A minibinder against a bacterial HD domain-containing protein

The surface that the binder covers on this HD domain-containing protein is largely helical and hydrophobic, with a short loop at one side. The binder has 74 residues and meets it through two helices and their connecting loop.

Target sequence: MSLGHLVRRLLGSLSRRRPGEDDQAWVAARLLVGEQELWARLGPADQRHLLAVARRVEADLGPAATRPVLAAALLHDVGKLASHLSTYGRVVATLSIKAAGRDTADAWTETQGFTRRVGLYAQHEALGADMLALAGSDPLTVALVREHAWDPSERTTPAAPADALRRADDA

Starting binder sequence: SEIILALFRPVVEEMKRLAQDPNDSLFLLFLAKALKRMAEEADVGDDPDGIYVKNRIIKMLEELIKDIEKIIAQ

Predicted structure:
């Protein structure tokens, strides 16, 4: 994530406004019951961001934006809940991972305190995929979330939805 | 420019707070030093506002590093 993206995400986090009733209905119509429970646990800024990502995926793929694909877009960051980081804690974690690299950050899960939670934050895609599998998500939803940050040559998911999700998240 | 500094100050205060935990103090010292190096290397050109913000960020990080070093020395 670039410095500009970090600043925009931090500015967005200052607002506590959740998506409106119509947007929540749109989301609920596309999530399974277990997925809706996970969605409800996300904070306001996360919900606004993820809704925007899902809307961009829908616009990009048109009819190919199936329910499992949109669910992945809505919930691909859900693993960040496992780290229990505050808004500023997430900023510190993001800066730590950027400074040390993902491989080093993964090793921090073997430590304690905030440092361990930074390691969990670095692994949020795998953790989120596990949470979604336990919630009953479609295997495609689980795979899209697990493989979100993978090199395209290593992914097992169909290219169109995976690429659309990556583009929408990068926007 | 004052918006960027206003957003950065709470991050510095959170790092200081986190450094009180002995499990994290060396980690946060490492991070503070890494962030200072990144700020020193940032290319802001001849833009006066960019230079001002860069220098203020470096000063905040220097103060943070000193604060964490005191915590570790206790």
């Amino acid at each position: 994530m670039s410095l500009g993206h970090l600043v925009r995400r931090l500015l967005g986090s200052l607002s506590r406004r959740r998506p409106g009733e119509d947007d929540q209905a749109w989301v609920a119509a596309r999530l399974l019951v277990g997925e809706q429970e996970l969605w409800a646990r996300l904070g306001p800024a996360d919900q606004r961001h993820l809704l925007a990502v899902a809307r961009r995926v829908e616009a990009d793929l048109g009819p190919a934006a199936t329910r499992p694909v949109l669910a992945a877009a809505l919930l691909h960051d859900v693993g960040k809940l496992a780290s229990h980081l505050s808004t500023y804690g997430r900023v510190v974690a993001t800066l730590s991972i950027k400074a040390a690299g993902r491989d080093t950050a993964d090793a921090w899960t073997e430590t304690q305190g905030f440092t361990r939670r930074v390691g969990l934050y670095a692994q949020h895609e795998a953790l989120g995929a596990d949470m979604l599998a336990l919630a009953g998500s479609d295997p495609l939803t689980v795979a899209l979330v697990r493989e979100h940050a993978w090199d395209p040559s290593e992914r097992t998911t169909p290219a169109a939805p995976a690429d659309a999700l990556r583009r929408a998240d990068d926007a | 420019s004052e918006i960027i500094l206003a957003l950065f100050r709470p991050v510095v205060e959170e790092m200081k707070r986190l450094a009180q935990d002995p499990n994290d103090s060396l980690f946060l010292l490492f991070l503070a030093k890494a962030l200072k190096r990144m700020a020193e290397e940032a290319d802001v050109g001849d833009d006066p506002d960019g230079i001002y913000v860069k220098n203020r960020i470096i000063k905040m990080l220097e103060e943070l590093i000193k604060d964490i070093e005191k915590i570790i020395a206790q």

All structures and binding effects here are computed, not measured, and may be mistaken. Each candidate is built from the best design so far, the parent, and compared with it.

We begin with P to V at position 10 and L to E at position 35. Binder P10, in the first helix, touches target Y88; L35, in the second, touches target L95. This variant is dropped, with far weaker predicted binding. No reliable pose emerges. A charge facing leucine may be costly, but the two substitutions cannot be separated.

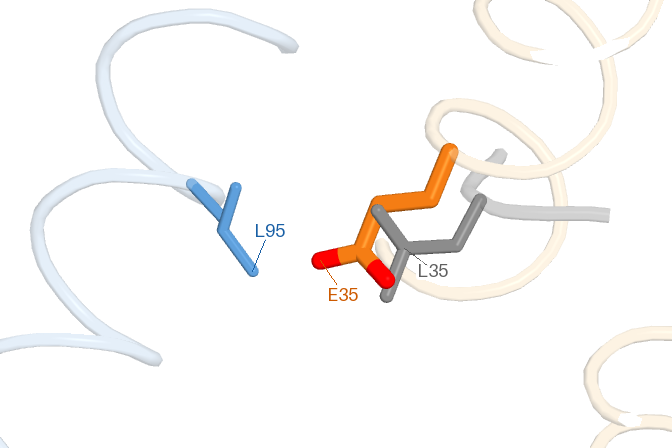
L35E beside target L95, with the old side chain gray, the new one orange and target residues blue. Each close-up shows one of several predicted models, with close polar atoms joined by dashes; the discussion ignores those that don't recur across predictions.

Next comes L to Q at position 18, where the first helix meets target F114. The predicted verdict on binding: improved, so Q18 is carried forward. Glutamine still touches F114, although binder V11 loses target Y88. The contacts do not explain the gain; perhaps this site is exposed enough to prefer a polar tip.

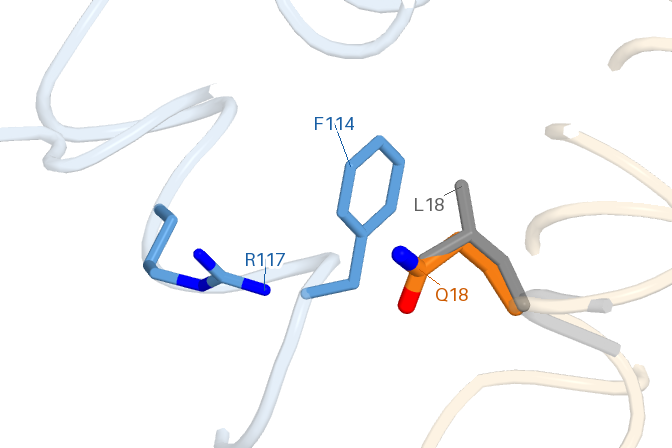
L18Q with target F114 and R117.

Now take D to W at position 24. This loop aspartate lies against target F114 and hydrogen bonds to the backbone of F114 and T115, and to the T115 side chain. The substitution likely makes a much looser binder. The complex cannot be modelled confidently, presumably because bulky tryptophan cannot reproduce those bonds.

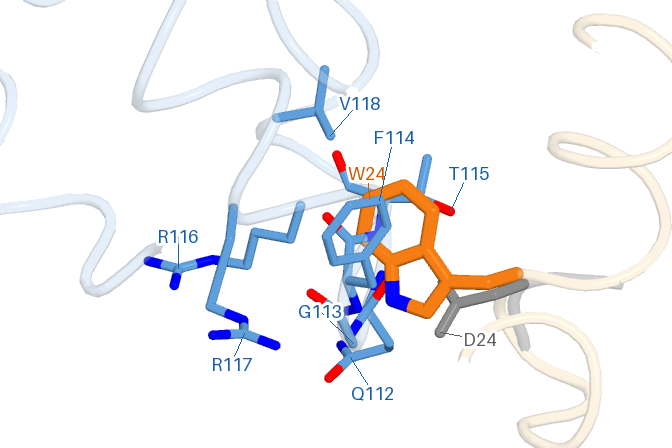
D24W, overlaid on the parent's pose, with target Q112 through V118.

Consider L to F at position 31, where the second helix rests on target L95 and S96. Predicted binding worsens sharply. The ring keeps both contacts and adds target V92, yet may be too large for the space between the helices.

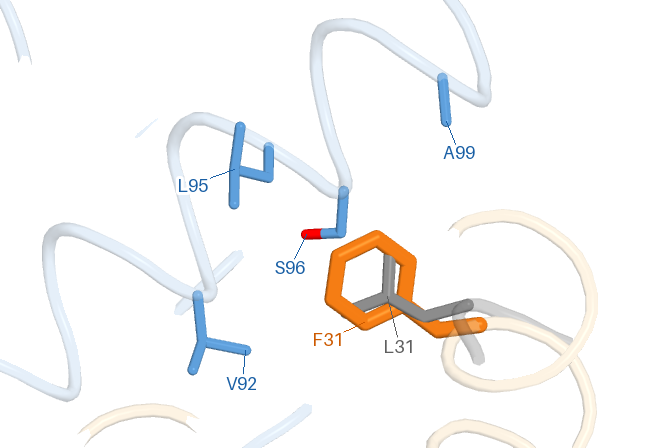
L31F with target V92, L95, S96 and A99.

The next candidate pairs L to E at position 31 with A to T at position 34. The leucine touches target L95 and S96, while the alanine grazes target A99. The variant is predicted to bind far worse and is set aside. It has no dependable pose. Burying glutamate is a plausible cause, though threonine may contribute.

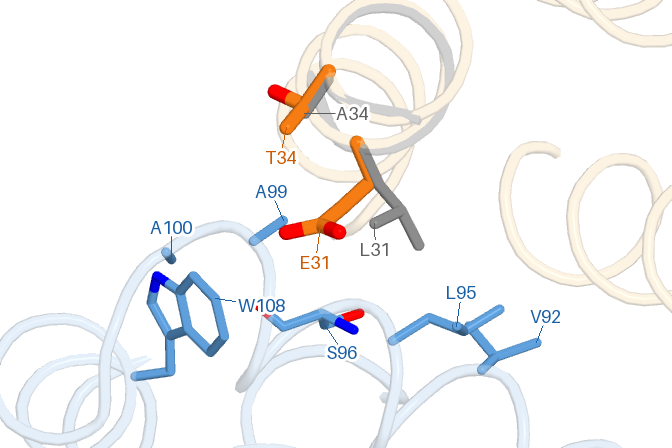
L31E and A34T, overlaid on the parent's pose, with target L95, S96 and A99.

D to G at position 24 replaces the side chain that bonds to target F114 and T115. The computed verdict: much weaker binding. Glycine only brushes T115, and gained contacts from binder V11 and L28 do not compensate. Since both large and small replacements fail, the aspartate's hydrogen bonds probably matter.

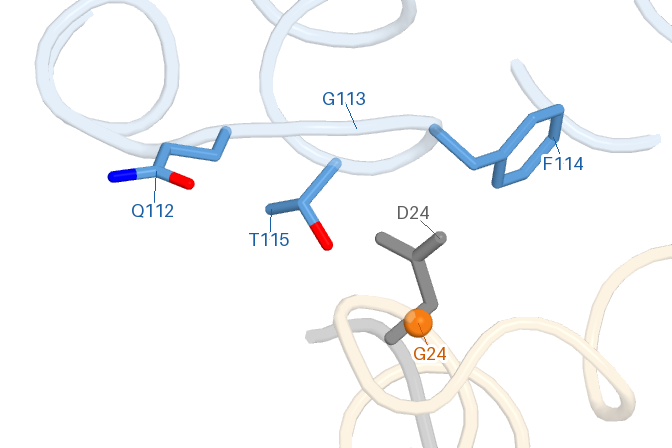
D24G with target Q112, G113, F114 and T115.

F to I at position 27 alters a second-helix residue that touches target S96, W108, F114, T115 and V118. It likely loosens binding. Isoleucine reaches only W108 and T115, and binder N23 loses target Q112. A shorter, branched chain apparently cannot fill the ring's place.

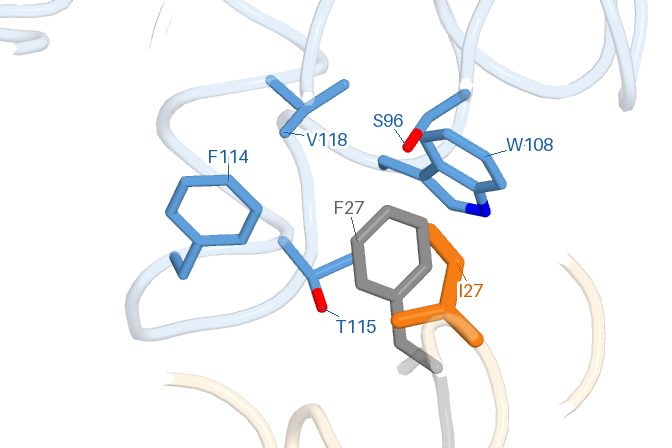
F27I with target S96, W108, F114, T115 and V118.

Consider E to Y at position 14, where the first helix touches target Y88 and V92. Predicted binding improves, and Y14 joins the parent. Tyrosine keeps both contacts and adds target G89 and F114, while binder L7 and V11 pick up target V7 and Y88, respectively. An aromatic ring plausibly suits this nonpolar patch.

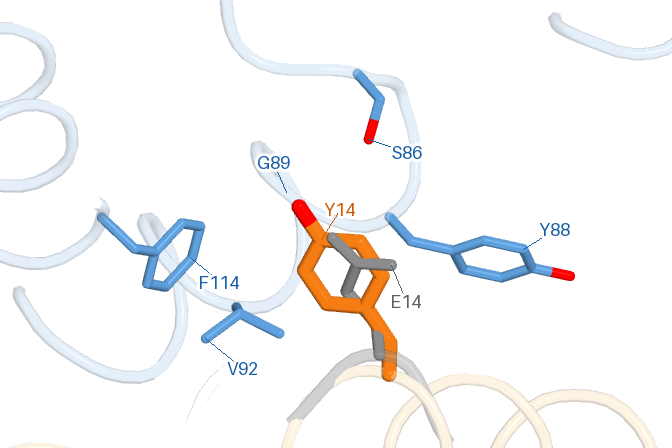
E14Y with target Y88, G89, V92 and F114.

Then come F to W at position 30 and L to V at position 31, whose parent residues touch target A100 and S96, respectively. This variant is a keeper, predicted to bind better, and both substitutions stay. W30 spreads over target A99, A100 and W108, and V31 retains S96. Binder L28 gains target F114, while F27 loses S96. The larger ring and smaller neighbor may complement each other, but neither is tested alone.

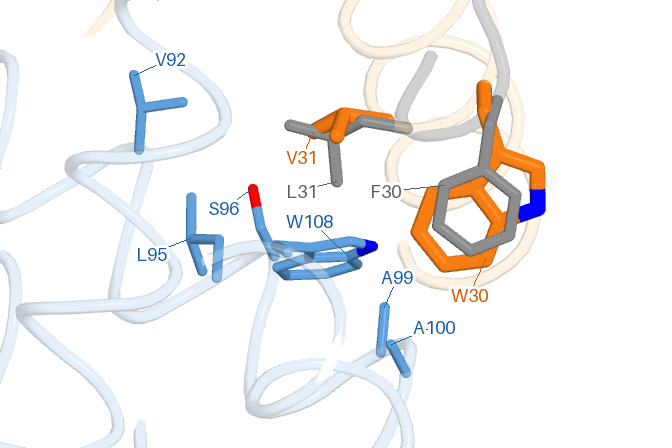
F30W and L31V with target S96, A99, A100 and W108.

F to I at position 27 now accompanies V to Y at position 31. The phenylalanine touches target W108, F114, T115 and V118, and the valine target S96. The predicted verdict: greatly worsened binding. I27 keeps only W108 and T115, while Y31 adds W108 and F114. A ring at 31 seems no replacement for one at 27, and may crowd the interface.

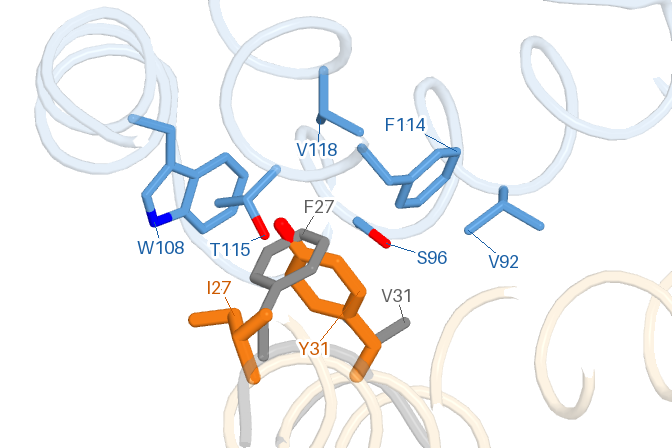
F27I and V31Y with target S96, W108, F114, T115 and V118.

Take L to F at position 28 with L to Y at position 35; these second-helix leucines touch target F114 and L95, respectively. The pair likely gives a looser binder. Both contacts persist, and Y35 hydrogen bonds to target S96 and the V92 backbone. However, binder Q18 and N23 lose their contacts, and D24 loses its bond to the T115 backbone. The added bulk may shift the binder.

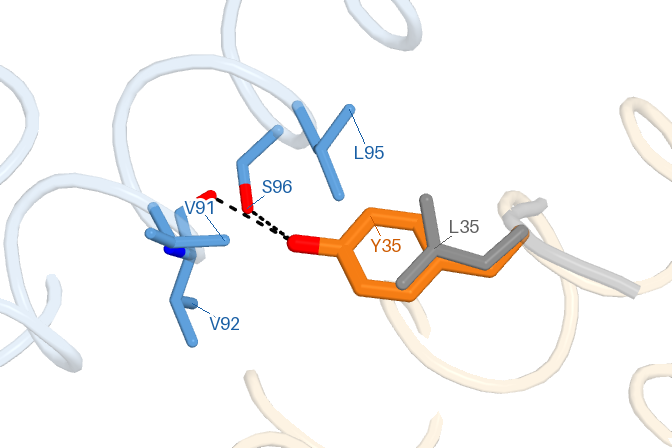
L35Y with target V91, V92, L95 and S96.

Consider M to Y at position 15 with F to L at position 27. The methionine rests on target V92, the phenylalanine among target W108, F114, T115 and V118. Predicted binding falls steeply. Y15 forms hydrogen bonds to V92 and S96, but L27 retains only T115. Losing the ring is a likely cause, though tyrosine may share the blame.

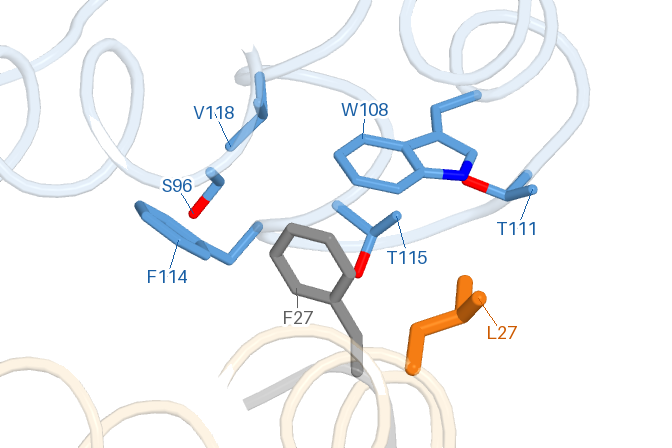
F27L with target W108, F114, T115 and V118.

Q to Y at position 18 changes the glutamine against target F114. This variant is dropped for weaker predicted binding. Tyrosine also touches F114, so the contacts leave the loss unexplained. Like leucine, it may be less suited to this site than a flexible amide.

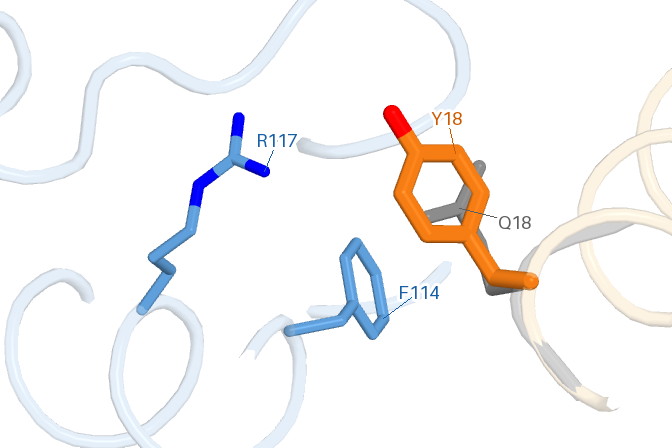
Q18Y with target F114 and R117.

L to V at position 28 shortens another side chain on target F114. The computed verdict on binding: about steady, and the parent stays. Valine makes no lasting target contact, suggesting that the leucine's contact contributes little.

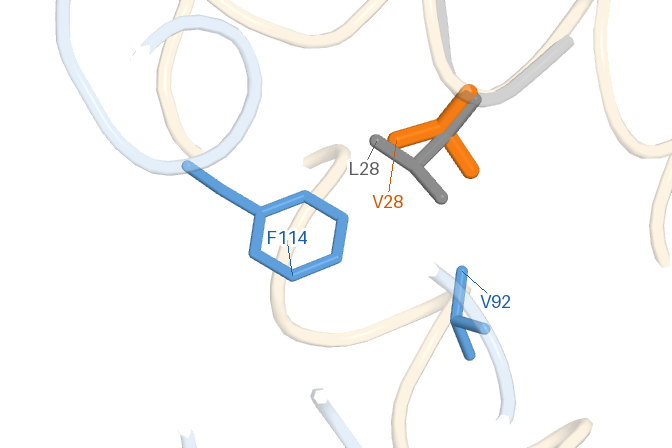
L28V with target V92 and F114.

Y to E at position 14 and Q to L at position 18 restore two starting residues. The tyrosine touches target Y88, G89, V92 and F114; the glutamine touches F114. Together the substitutions likely loosen binding. E14 holds only Y88, L18 keeps F114, and binder L28 loses it. Either reversal could be responsible.

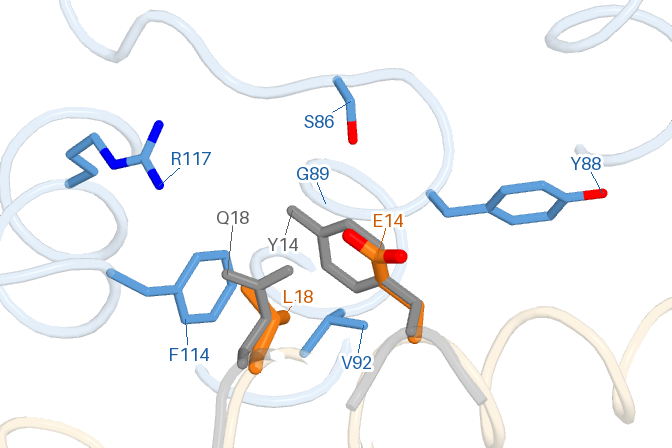
Y14E and Q18L with target Y88, G89, V92, F114 and R117.

Consider Y to E at position 14 alone, replacing the ring that spans those same target residues. Predicted binding is roughly unchanged, and the parent keeps Y14. Glutamate touches Y88 and V92. Tyrosine's earlier advantage thus seems uncertain or dependent on context, and the preceding loss points more toward leucine at 18.

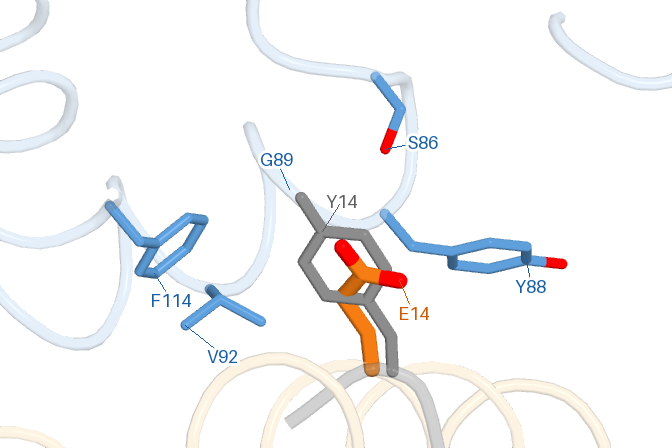
Y14E with target Y88, G89, V92 and F114.

F to Q at position 27 puts an amide in place of the ring touching target W108, F114, T115 and V118. This variant is predicted to bind far worse and is discarded. Glutamine keeps only W108 and T115, as isoleucine does, and its polarity probably adds a penalty in these hydrophobic surroundings.

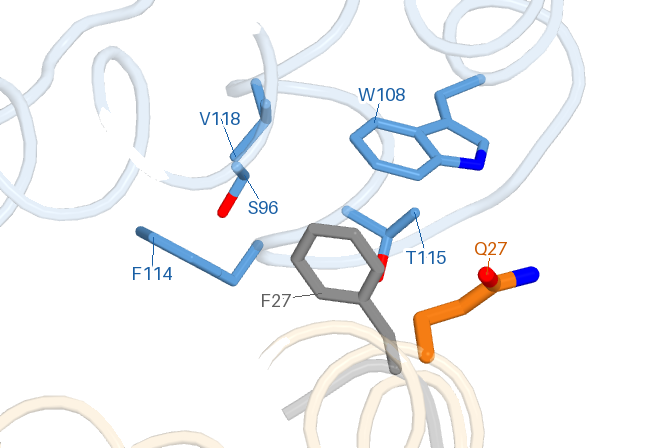
F27Q with target W108, F114, T115 and V118.

Take L to Y at position 7 with L to R at position 28. The former leucine, in the first helix, touches target L10 and L11; the latter touches target F114. The predicted verdict: much poorer binding. No trustworthy pose is found, so we cannot tell whether bulk at 7 or charge at 28 is responsible.

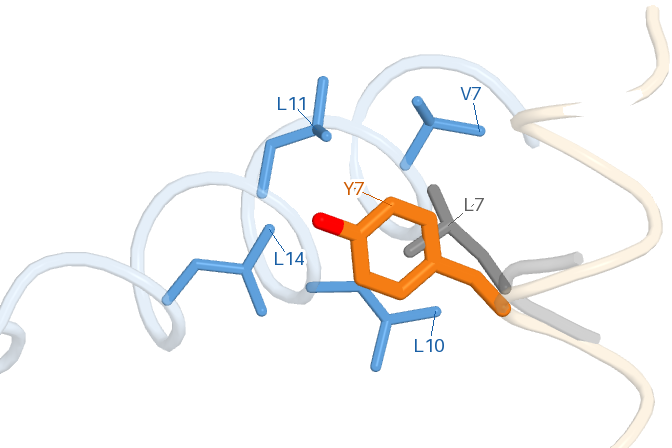
L7Y, overlaid on the parent's pose, with target V7, L10, L11 and L14.

The best design overall carries Y14, Q18, W30 and V31. It has a confidently modelled interface and is predicted to bind far better than the start.

Final binder sequence: SEIILALFRPVVEYMKRQAQDPNDSLFLLWVAKALKRMAEEADVGDDPDGIYVKNRIIKMLEELIKDIEKIIAQ

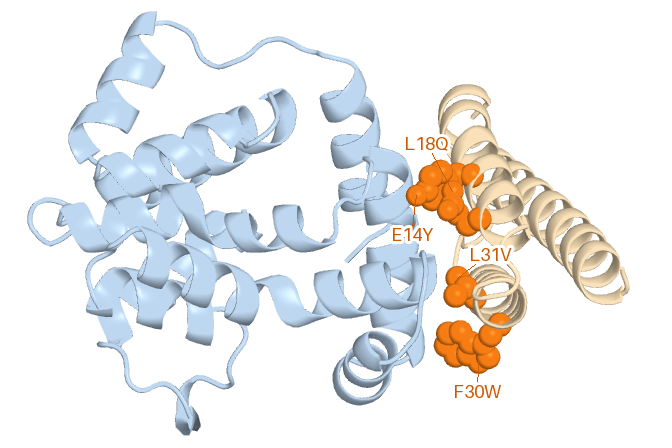
The final complex, with the target pale blue, the binder pale orange and side chains that differ from the start as orange spheres.

The predictions favor two anchors on the binder: aspartate at 24, hydrogen bonding to target F114 and T115, and phenylalanine at 27, among target W108, F114, T115 and V118. Around them they favor glutamine at 18, and tryptophan at 30 paired with a small aliphatic residue at 31. Tyrosine at 14 helps in one setting but appears dispensable later, and position 28 accepts leucine or valine. Binder L7, P10, M15 and L35 cover the target's nonpolar helical surface and seem best retained, though they change only in pairs.

The predictions argue against replacing either anchor, putting a ring at 18 or 31 and, less certainly, introducing charge at 28, 31 or 35. Extra contacts or hydrogen bonds appear to be no guarantee of a better fit.